# Design review: a minibinder for a Methylococcaceae calcium-binding protein

The target is a calcium-binding protein from Methylococcaceae.

Target sequence: MKTKILTGCYAFTLMLSAQPMAWAADINCADASAPKGKIPMCDGVPATCVGTGEDDYIVGSDGDDVIYAGNGNDEVYAGDGNDIVCGGNGDDMLDSGIGDNTLLGGNGDDYLSGSRRSEDRDILIGGNGDDTLHAHPGDDTLYGDRGDDFVGAGPGDDNASGGPGDDFLGGGPGDDILDGGTGTDSCISGPRRDDDTVTNCE

Starting binder sequence: DEVEELGEKLVKEFKDFLEKNPNAPNVTVMKLMVKLLKKLSDKIGESGENHPDEFEKLMDDLGDALREWQEKRRR

The two are predicted to dock like this:
């Protein structure tokens, strides 16, 4: 039995009554109207779901979404489908969910988490700022870009670049290509029996 | 193994923080995660040996704990 007070004027007491999805998220892309006004681009694709200029909590649909979170420190859970997610400005948390996804952190210190399924191939792009990228299993492509980044490629045959800045790259199991980029970079290529290529690491 | 023992300690430290701080801002949690990753990466560098599994294990364990914590506070 819910403990919320549904009688009276206490607004937060409605969170268990009839709308668990609306209570759990600021924006639900499955329920969103078509974007109005000028539609932002994410990775060159028009967004199908757009956040606000504030700290948002965004949940994707079960289909392929293009999510632009906007300004603010946003939390995005893209769900199933082959999604494209842009954090925008601010320190964002982007979770791609299942599928072949593309995550762009944008500006700020971002956390990007790819699909945990080994057959999924993700592209994670940190952008500017000190980012943390975790692709999980799969043959993934990771770019830290500018800033001092942590890049964890996970199991699978991965391609990871730190970019400018002092980066840390972990290839994990599998045949990986790691490029620290410019700056003072640390790379851990993976088990000795893997056929890894490591460049520009100290 | 000192690197493995440190990794386990860091995961426990993270989980204890999350349990005691269900309403912490995401930025605070992310900064703690980075701090813990840096502690392990520094320890690996000091060891002078390649520890390929321990960094990935820490990333997995911290990531799993974070996801679990996020799911709990949404309810």
């Amino acid at each position: 039995m819910k403990t919320k007070i549904l009688t009276g004027c206490y607004a937060f007491t409605l969170m268990l009554s009839a709308q668990p999805m609306a209570w759990a998220a600021d924006i639900n892309c499955a329920d969103a109207s078509a974007p109005k006004g000028k539609i932002p681009m994410c990775d060159g694709v028009p967004a199908t779901c757009v956040g606000t200029g504030e700290d948002d909590y965004i949940v994707g649909s079960d289909g392929d979404d293009v999510i632009y979170a906007g300004n603010g420190n946003d939390e995005v859970y893209a769900g199933d489908g082959n999604d494209i997610v842009c954090g925008g400005n601010g320190d964002d948390m982007l979770d791609s969910g299942i599928g072949d996804n593309t995550l762009l952190g944008g500006n700020g210190d971002d956390y990007l988490s790819g699909s945990r399924r080994s057959e999924d191939r993700d592209i994670l792009i940190g952008g500017n700022g000190d980012d943390t990228l975790h692709a999980h299993p799969g043959d993934d492509t990771l770019y830290g870009d500018r800033g001092d980044d942590f890049v964890g490629a996970g199991p699978g045959d991965d391609n990871a670049s730190g970019g400018p800045g002092d980066d840390f790259l972990g290839g994990g199991p599998g045949d990986d290509i790691l490029d620290g980029g410019t700056g003072t970079d640390s790379c851990i290529s993976g088990p000795r029996r893997d056929d890894d290529t490591v460049t520009n690491c100290e | 193994d000192e690197v493995e023992e440190l990794g386990e300690k860091l995961v426990k430290e993270f989980k204890d923080f999350l349990e005691k701080n269900p309403n912490a801002p995401n930025v605070t949690v992310m900064k703690l995660m980075v701090k813990l990753l840096k502690k392990l990466s520094d320890k690996i560098g000091e060891s002078g040996e390649n520890h390929p599994d321990e960094f990935e294990k820490l990333m997995d364990d911290l990531g799993d704990a974070l996801r679990e914590w996020q799911e709990k506070r949404r309810r």

All structures and outcomes here are computed predictions, and none has been tested by experiment.

## 1. P52→D

With P52→D, the binder is predicted to bind the target about as before. In helix 3 of the binder, P52 rests against target G190 and P191. The aspartate instead meets target P173 and forms a salt bridge with target R192, and the binder adopts a different pose. The charge pair may make up for the lost packing, though the shift in pose blurs the comparison. The starting design remains the running best.

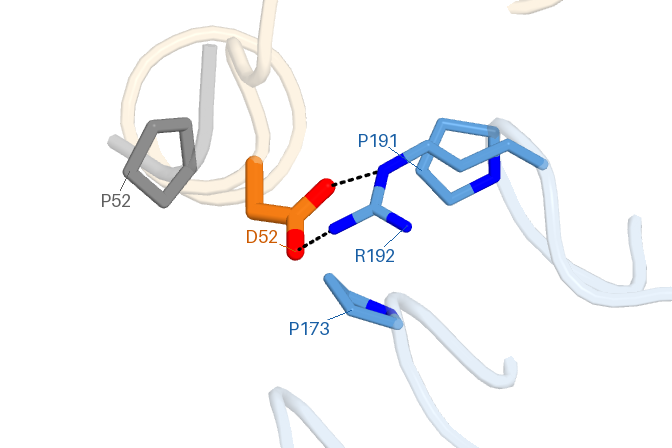
P52→D near target P173, P191 and R192, with the old binder laid onto the new pose, the old side chain gray, the new one orange and target residues blue. The close-ups each come from a single predicted structure, whose polar contacts are dashed; the discussion ignores those that don't recur across predictions.

## 2. R67→E

For R67→E, the predicted verdict is a loss. Binder R67, in helix 3, lies against target Y77 and forms a salt bridge with target D95, although it also sits near the positive charge of target R116. With glutamate, the binder cannot be placed reliably. Reversing the charge would set an acid beside D95, which suggests that pairing with this aspartate matters more than relieving repulsion from R116. The arginine stays.

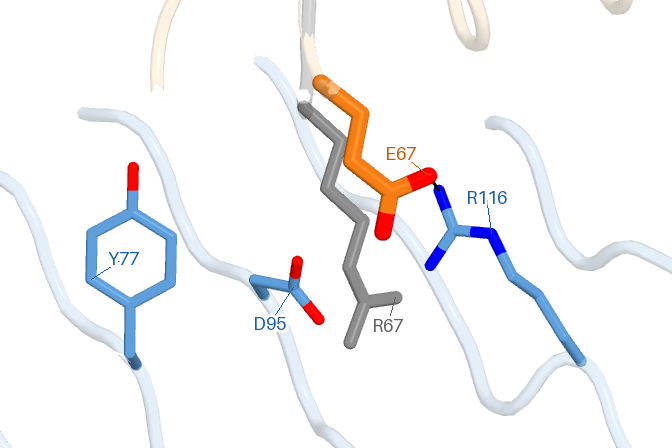
R67→E with target Y77, D95 and R116.

## 3. M33→V

Introducing M33→V is expected to lower binding to the target. From helix 2, binder M33 reaches the ring of target Y111, which the shorter, branched valine only grazes. New contacts appear elsewhere, including hydrogen bonds from binder E56 to the backbone of target G154 and from the backbone of binder M59 to target H134, but they do not rescue the design. Covering Y111 seems to take the reach of methionine, which is retained.

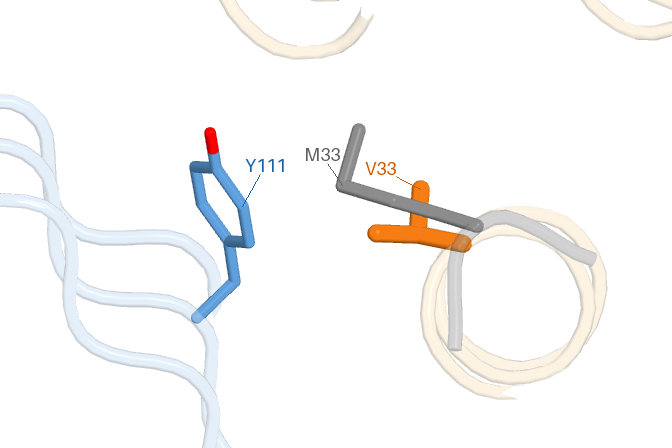
M33→V with target Y111.

## 4. F55→R

Set against the running best, the F55→R variant is far inferior in predicted binding. Binder F55, in helix 3, sits on a patch formed by target F150, F168 and G170. Aromatic rings beside a glycine offer an open, nonpolar surface well suited to another ring. The arginine variant has no dependable pose, probably because it gives up that fit and brings a charge onto a hydrophobic surface. The change is dropped.

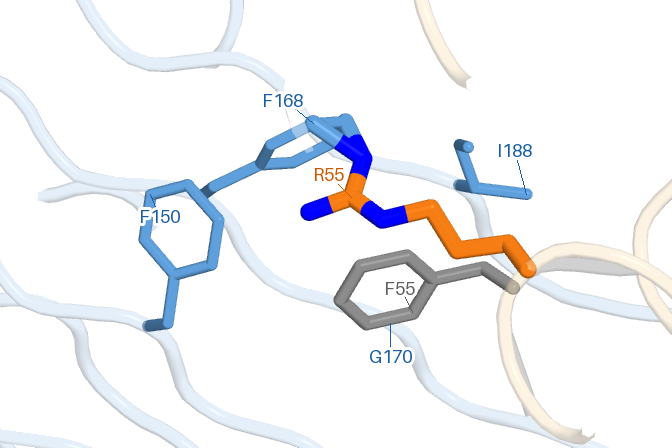
F55→R with target F150, F168, G170 and I188.

## 5. L37→Y + N50→E

Carrying L37→Y + N50→E, the binder is modelled as binding about as readily as before. In helix 2, tyrosine keeps the leucine's contact with target F150 and extends to target T132. In the binder's loop, N50 hydrogen-bonds to the backbone of target G190, whereas glutamate finds no lasting partner. Binder M59 also picks up target G152. A gain and a loss may cancel here, or both may be minor. Neither change is carried forward.

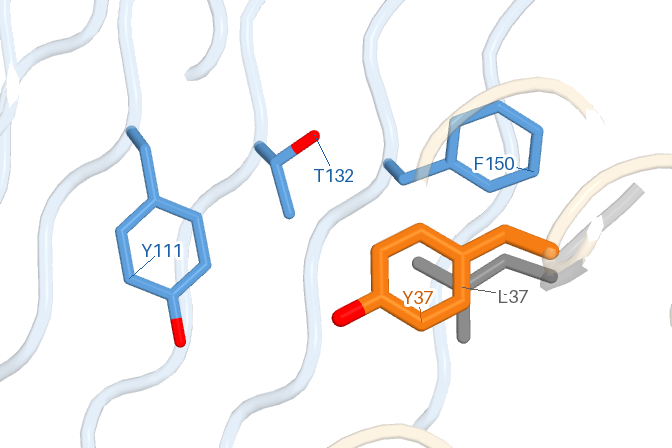
L37→Y with target Y111, T132 and F150.

## 6. V34→K + S41→Y

The computed verdict on V34→K + S41→Y is neutral. Both positions lie in binder helix 2. Lysine gives up the valine's contact with target F150 for a salt bridge with target D109 and a hydrogen bond to the backbone of target D130, a natural role for a long, positive side chain near acidic loops. Tyrosine keeps the serine's contact with target F168 and adds target S186. This design alone cannot separate their effects, and the running best is unchanged.

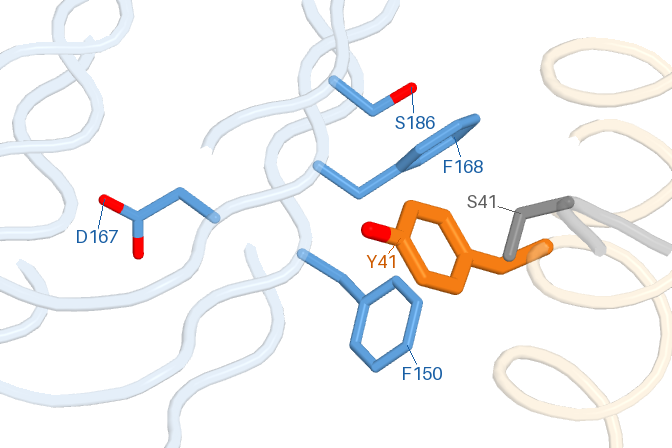
S41→Y with target F150, D167, F168 and S186.

## 7. S41→Y

Introducing S41→Y alone is predicted to weaken binding. The tyrosine spreads over target F168, S186 and I188, where serine meets only F168. Farther off, binder Q70 gains packing against target E75, while binder R74 loses its hydrogen bond to target Y57. These contacts do not clearly explain the loss, and S41 stays. Since the same tyrosine is part of a neutral pair in design 6, V34→K probably offsets its cost there.

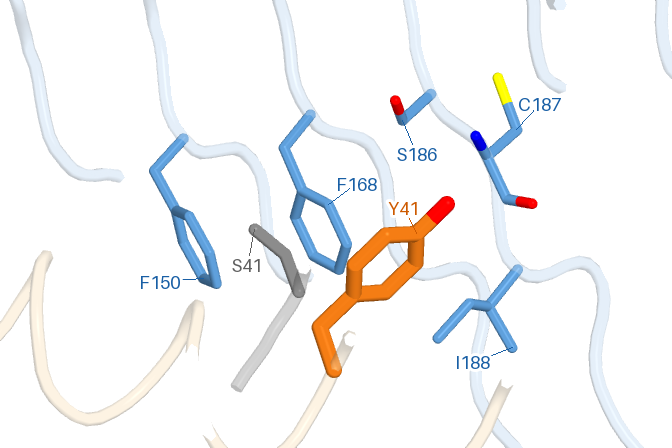
S41→Y with target F150, F168, S186, C187 and I188.

## 8. R74→K

The R74→K variant is compared with the running best, and its modelled binding is inferior. Near the end of helix 3, binder R74 lies against target Y57, hydrogen-bonds to it and forms a salt bridge with target E75. Lysine holds no steady contact with the target, and a new contact between binder K38 and target F150 does not compensate. Positive charge alone appears insufficient, and the flat, hydrogen-bonding head of arginine may be what suits this site. The lysine is not kept.

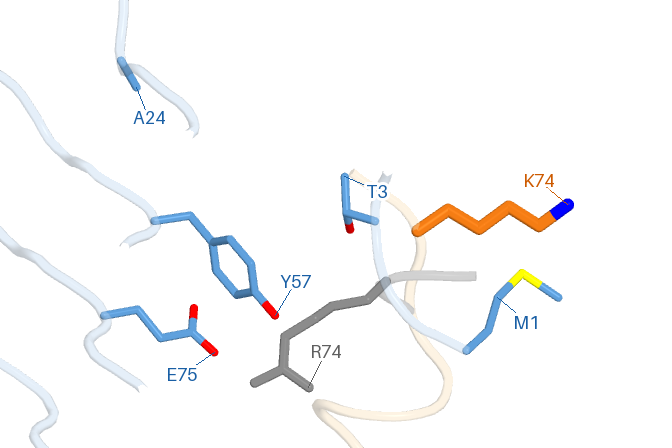
R74→K with target M1, T3, A24, Y57 and E75.

## 9. I44→V

After I44→V, the binder is expected to bind much as it did. This helix 2 position touches target I188 with either side chain, so the smaller branched hydrophobe seems sufficient. Elsewhere, binder K38 gains contact with target F150 and binder R74 loses its hydrogen bond to target Y57, which suggests that this bond is not decisive by itself. The running best keeps I44.

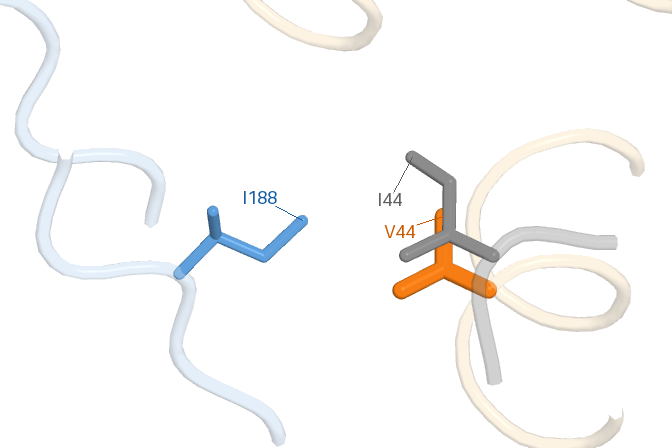
I44→V with target I188.

## 10. L37→R + R74→K

For L37→R + R74→K, the predicted verdict is a large loss. In the running best, binder L37 covers target F150 and binder R74 engages target Y57 and E75. The variant yields no trustworthy pose from which to read new contacts. R74→K is already unfavorable alone, but the steeper drop suggests an added cost from placing a charged arginine against F150. Both changes are discarded.

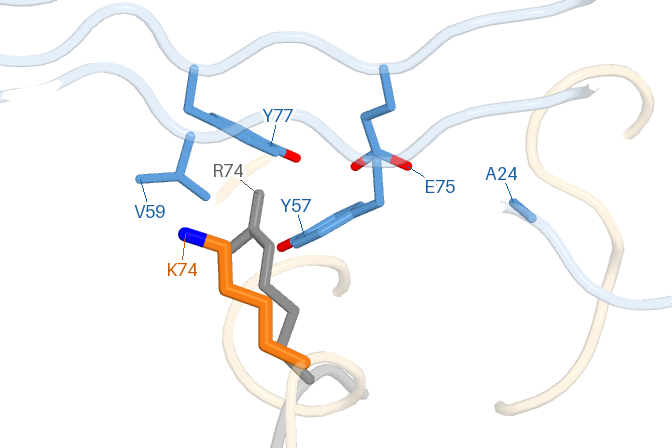
R74→K with target A24, Y57, V59, E75 and Y77.

## 11. P52→V

Introducing P52→V is predicted to raise binding to the target. Where proline meets target G190 and P191, valine lies along target I188, S189 and G190. Binder F55 now reaches I188 too, and binder Q70 settles against target E75. A small, branched hydrophobe seems to extend the nonpolar patch around F55, which the aspartate of design 1 would be poorly suited to do. This design becomes the running best.

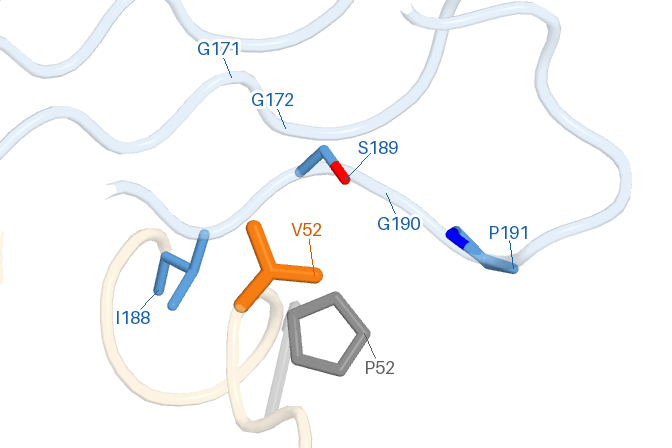
P52→V with target G171, G172, I188, S189, G190 and P191.

## 12. E56→F + L66→P

Against the new running best, the E56→F + L66→P variant is far inferior in computed binding. Both changes fall in binder helix 3, where E56 touches target P155 and L66 rests on target M93 and Y111. No reliable pose emerges. Proline lacks the backbone hydrogen that a helix needs for its bonding, so it plausibly distorts helix 3 while removing the leucine's packing. The phenylalanine is not tested alone, however, and its share is unknown. Neither is kept.

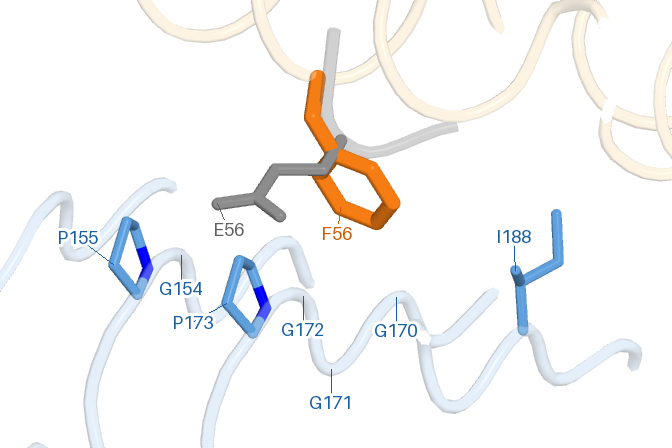
E56→F with target G154, P155, G170, G171, G172, P173 and I188.

## 13. M33→Q + G63→A

With M33→Q + G63→A, the binder is predicted to bind far less readily. Binder M33 leans on target Y111, while binder G63, in helix 3, just brushes target Y111 and R116. The variant's placement is too uncertain to give contacts. Glutamine puts a polar amide where a nonpolar side chain met the ring, and alanine adds a methyl group where room may be scarce. Either or both could be responsible, and both are dropped.

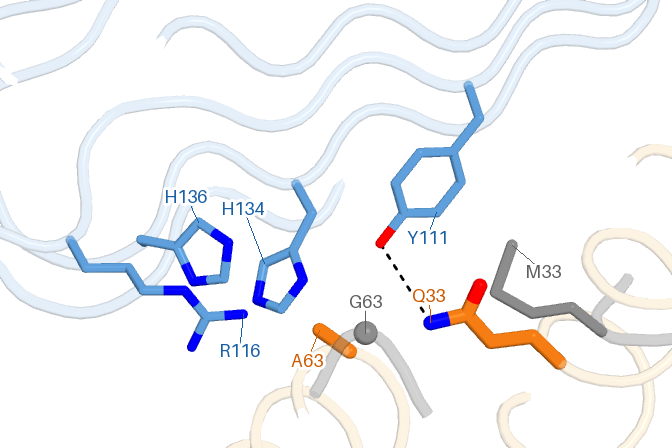
M33→Q + G63→A with target Y111, R116, H134 and H136.

## 14. V34→R + R74→H

The computed verdict on V34→R + R74→H is a large gain. Binder V34 touches only target F150. Arginine preserves that contact, lies against target D130, and hydrogen-bonds to target T132 and the backbones of target D131 and D148. Its long stem can cover nonpolar surface while its head supplies donors to nearby oxygens. At binder position 74, histidine stays against target Y57 and replaces the salt bridge to target E75 with packing and a hydrogen bond.

The result fits earlier hints that position 34 favors a long, basic residue and position 74 a flat hydrogen-bonding one, but neither change is isolated. Both join V52 in the running best.

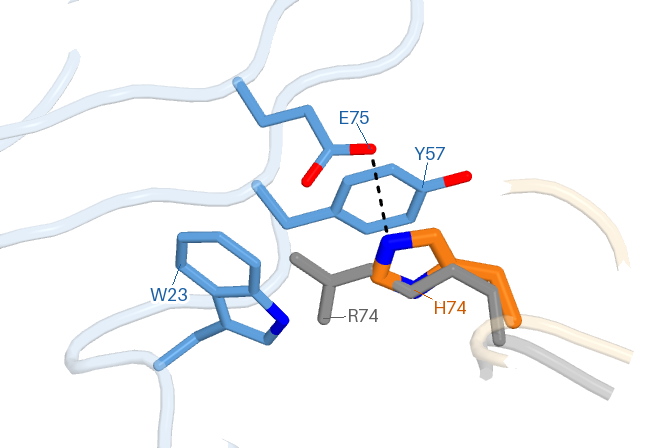
R74→H with target W23, Y57 and E75.

## 15. G45→K + R73→K

Introducing G45→K + R73→K is expected to strengthen binding. In helix 2, binder G45 has no stable contact, whereas lysine reaches target F168. In helix 3, binder R73 only skims target M21 in the running best, and lysine restores the salt bridge to target E75 that this position makes in the starting design. Binder M30 also gains target D92 and D110, and binder I44 gains F168. Both ends of the interface appear better seated, though the credit cannot be divided. Both lysines are carried forward.

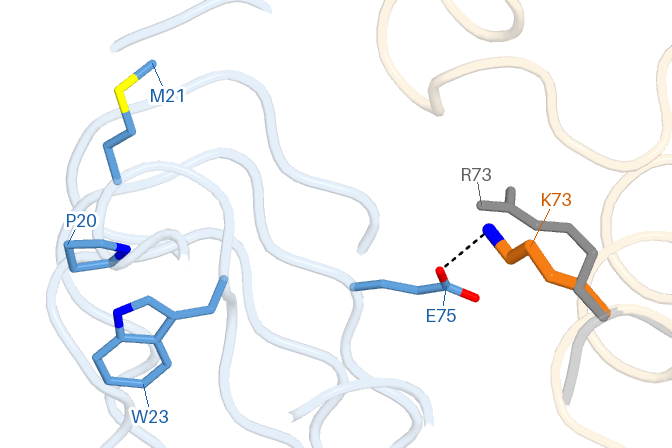
R73→K with target P20, M21, W23 and E75.

## 16. N26→F + Q70→K

Set beside the running best, the N26→F + Q70→K variant is inferior in predicted binding. Binder N26, in helix 2, hydrogen-bonds to target E75 and touches target M93. Phenylalanine loses that bond and spreads over target N73, D74, E75, D92 and M93. In helix 3, lysine replaces the hydrogen bond from binder Q70 to E75 with a salt bridge and adds contact with target Y77.

Meanwhile, binder K73 loses its salt bridge to E75 and binder H74 its packing there, although binder E56 gains a hydrogen bond to the backbone of target G154. The ring may be shielding acidic groups from water, or the new lysine may be displacing its neighbors. Neither change is adopted.

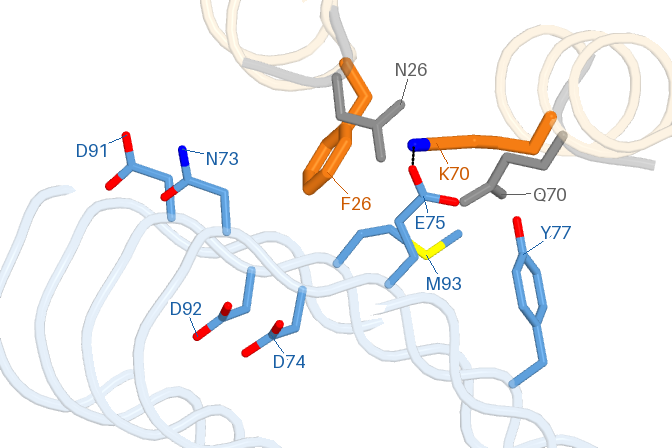
N26→F + Q70→K with target N73, D74, E75, Y77, D91, D92 and M93.

## The overall best and what the predictions favor

Design 15 is the overall best. It carries V34→R + G45→K + P52→V + R73→K + R74→H, has a confidently modelled interface, and is predicted to bind far better than the starting design.

Final binder sequence: DEVEELGEKLVKEFKDFLEKNPNAPNVTVMKLMRKLLKKLSDKIKESGENHVDEFEKLMDDLGDALREWQEKKHR

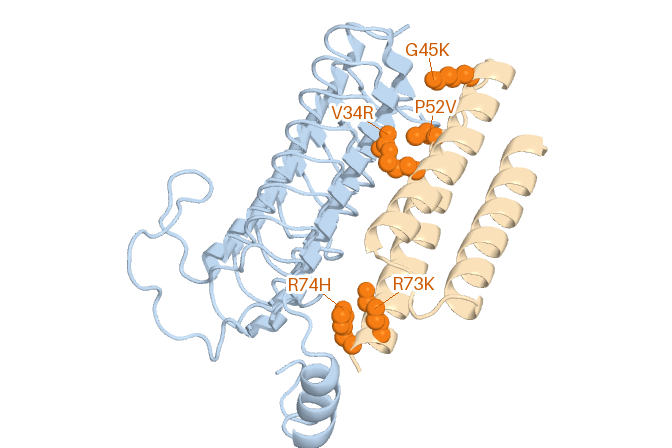
The whole final complex, with the target pale blue, the binder pale orange and side chains that differ from the start as orange spheres.

The predictions favor a pair of helices that lay nonpolar side chains across the target's exposed strands. Binder L37, I44, V52 and F55 cover the patch around target F150, F168 and I188, with an aromatic ring preferred at 55 and a small, branched hydrophobe at 52. Binder S41 and K45 also meet F168. Further along, binder M30, M33 and L66 cover target M93 and Y111, and position 33 appears to need a long side chain.

Around this core, the predictions favor well-placed hydrogen-bond donors and positive charges. Binder R34 reaches target T132 and nearby backbone, binder R67 pairs with target D95, and binder N26, Q70, K73 and H74 surround target E75, with the flat H74 also resting on target Y57. Acids have a place where the target offers a partner, as with binder D60 at target H134 and binder D64 at target R116.

In the binder, the predictions argue against arginine at 55, glutamate at 67, valine at 33, tyrosine at 41 and lysine at 74. Arginine at 37, proline within helix 3, the pair M33→Q + G63→A and the pair N26→F + Q70→K also look unfavorable, though that evidence comes only from combined changes. Touching more of the target does not by itself improve predicted binding, so each side chain is best judged by its chemical match and by what happens to its neighbors' contacts.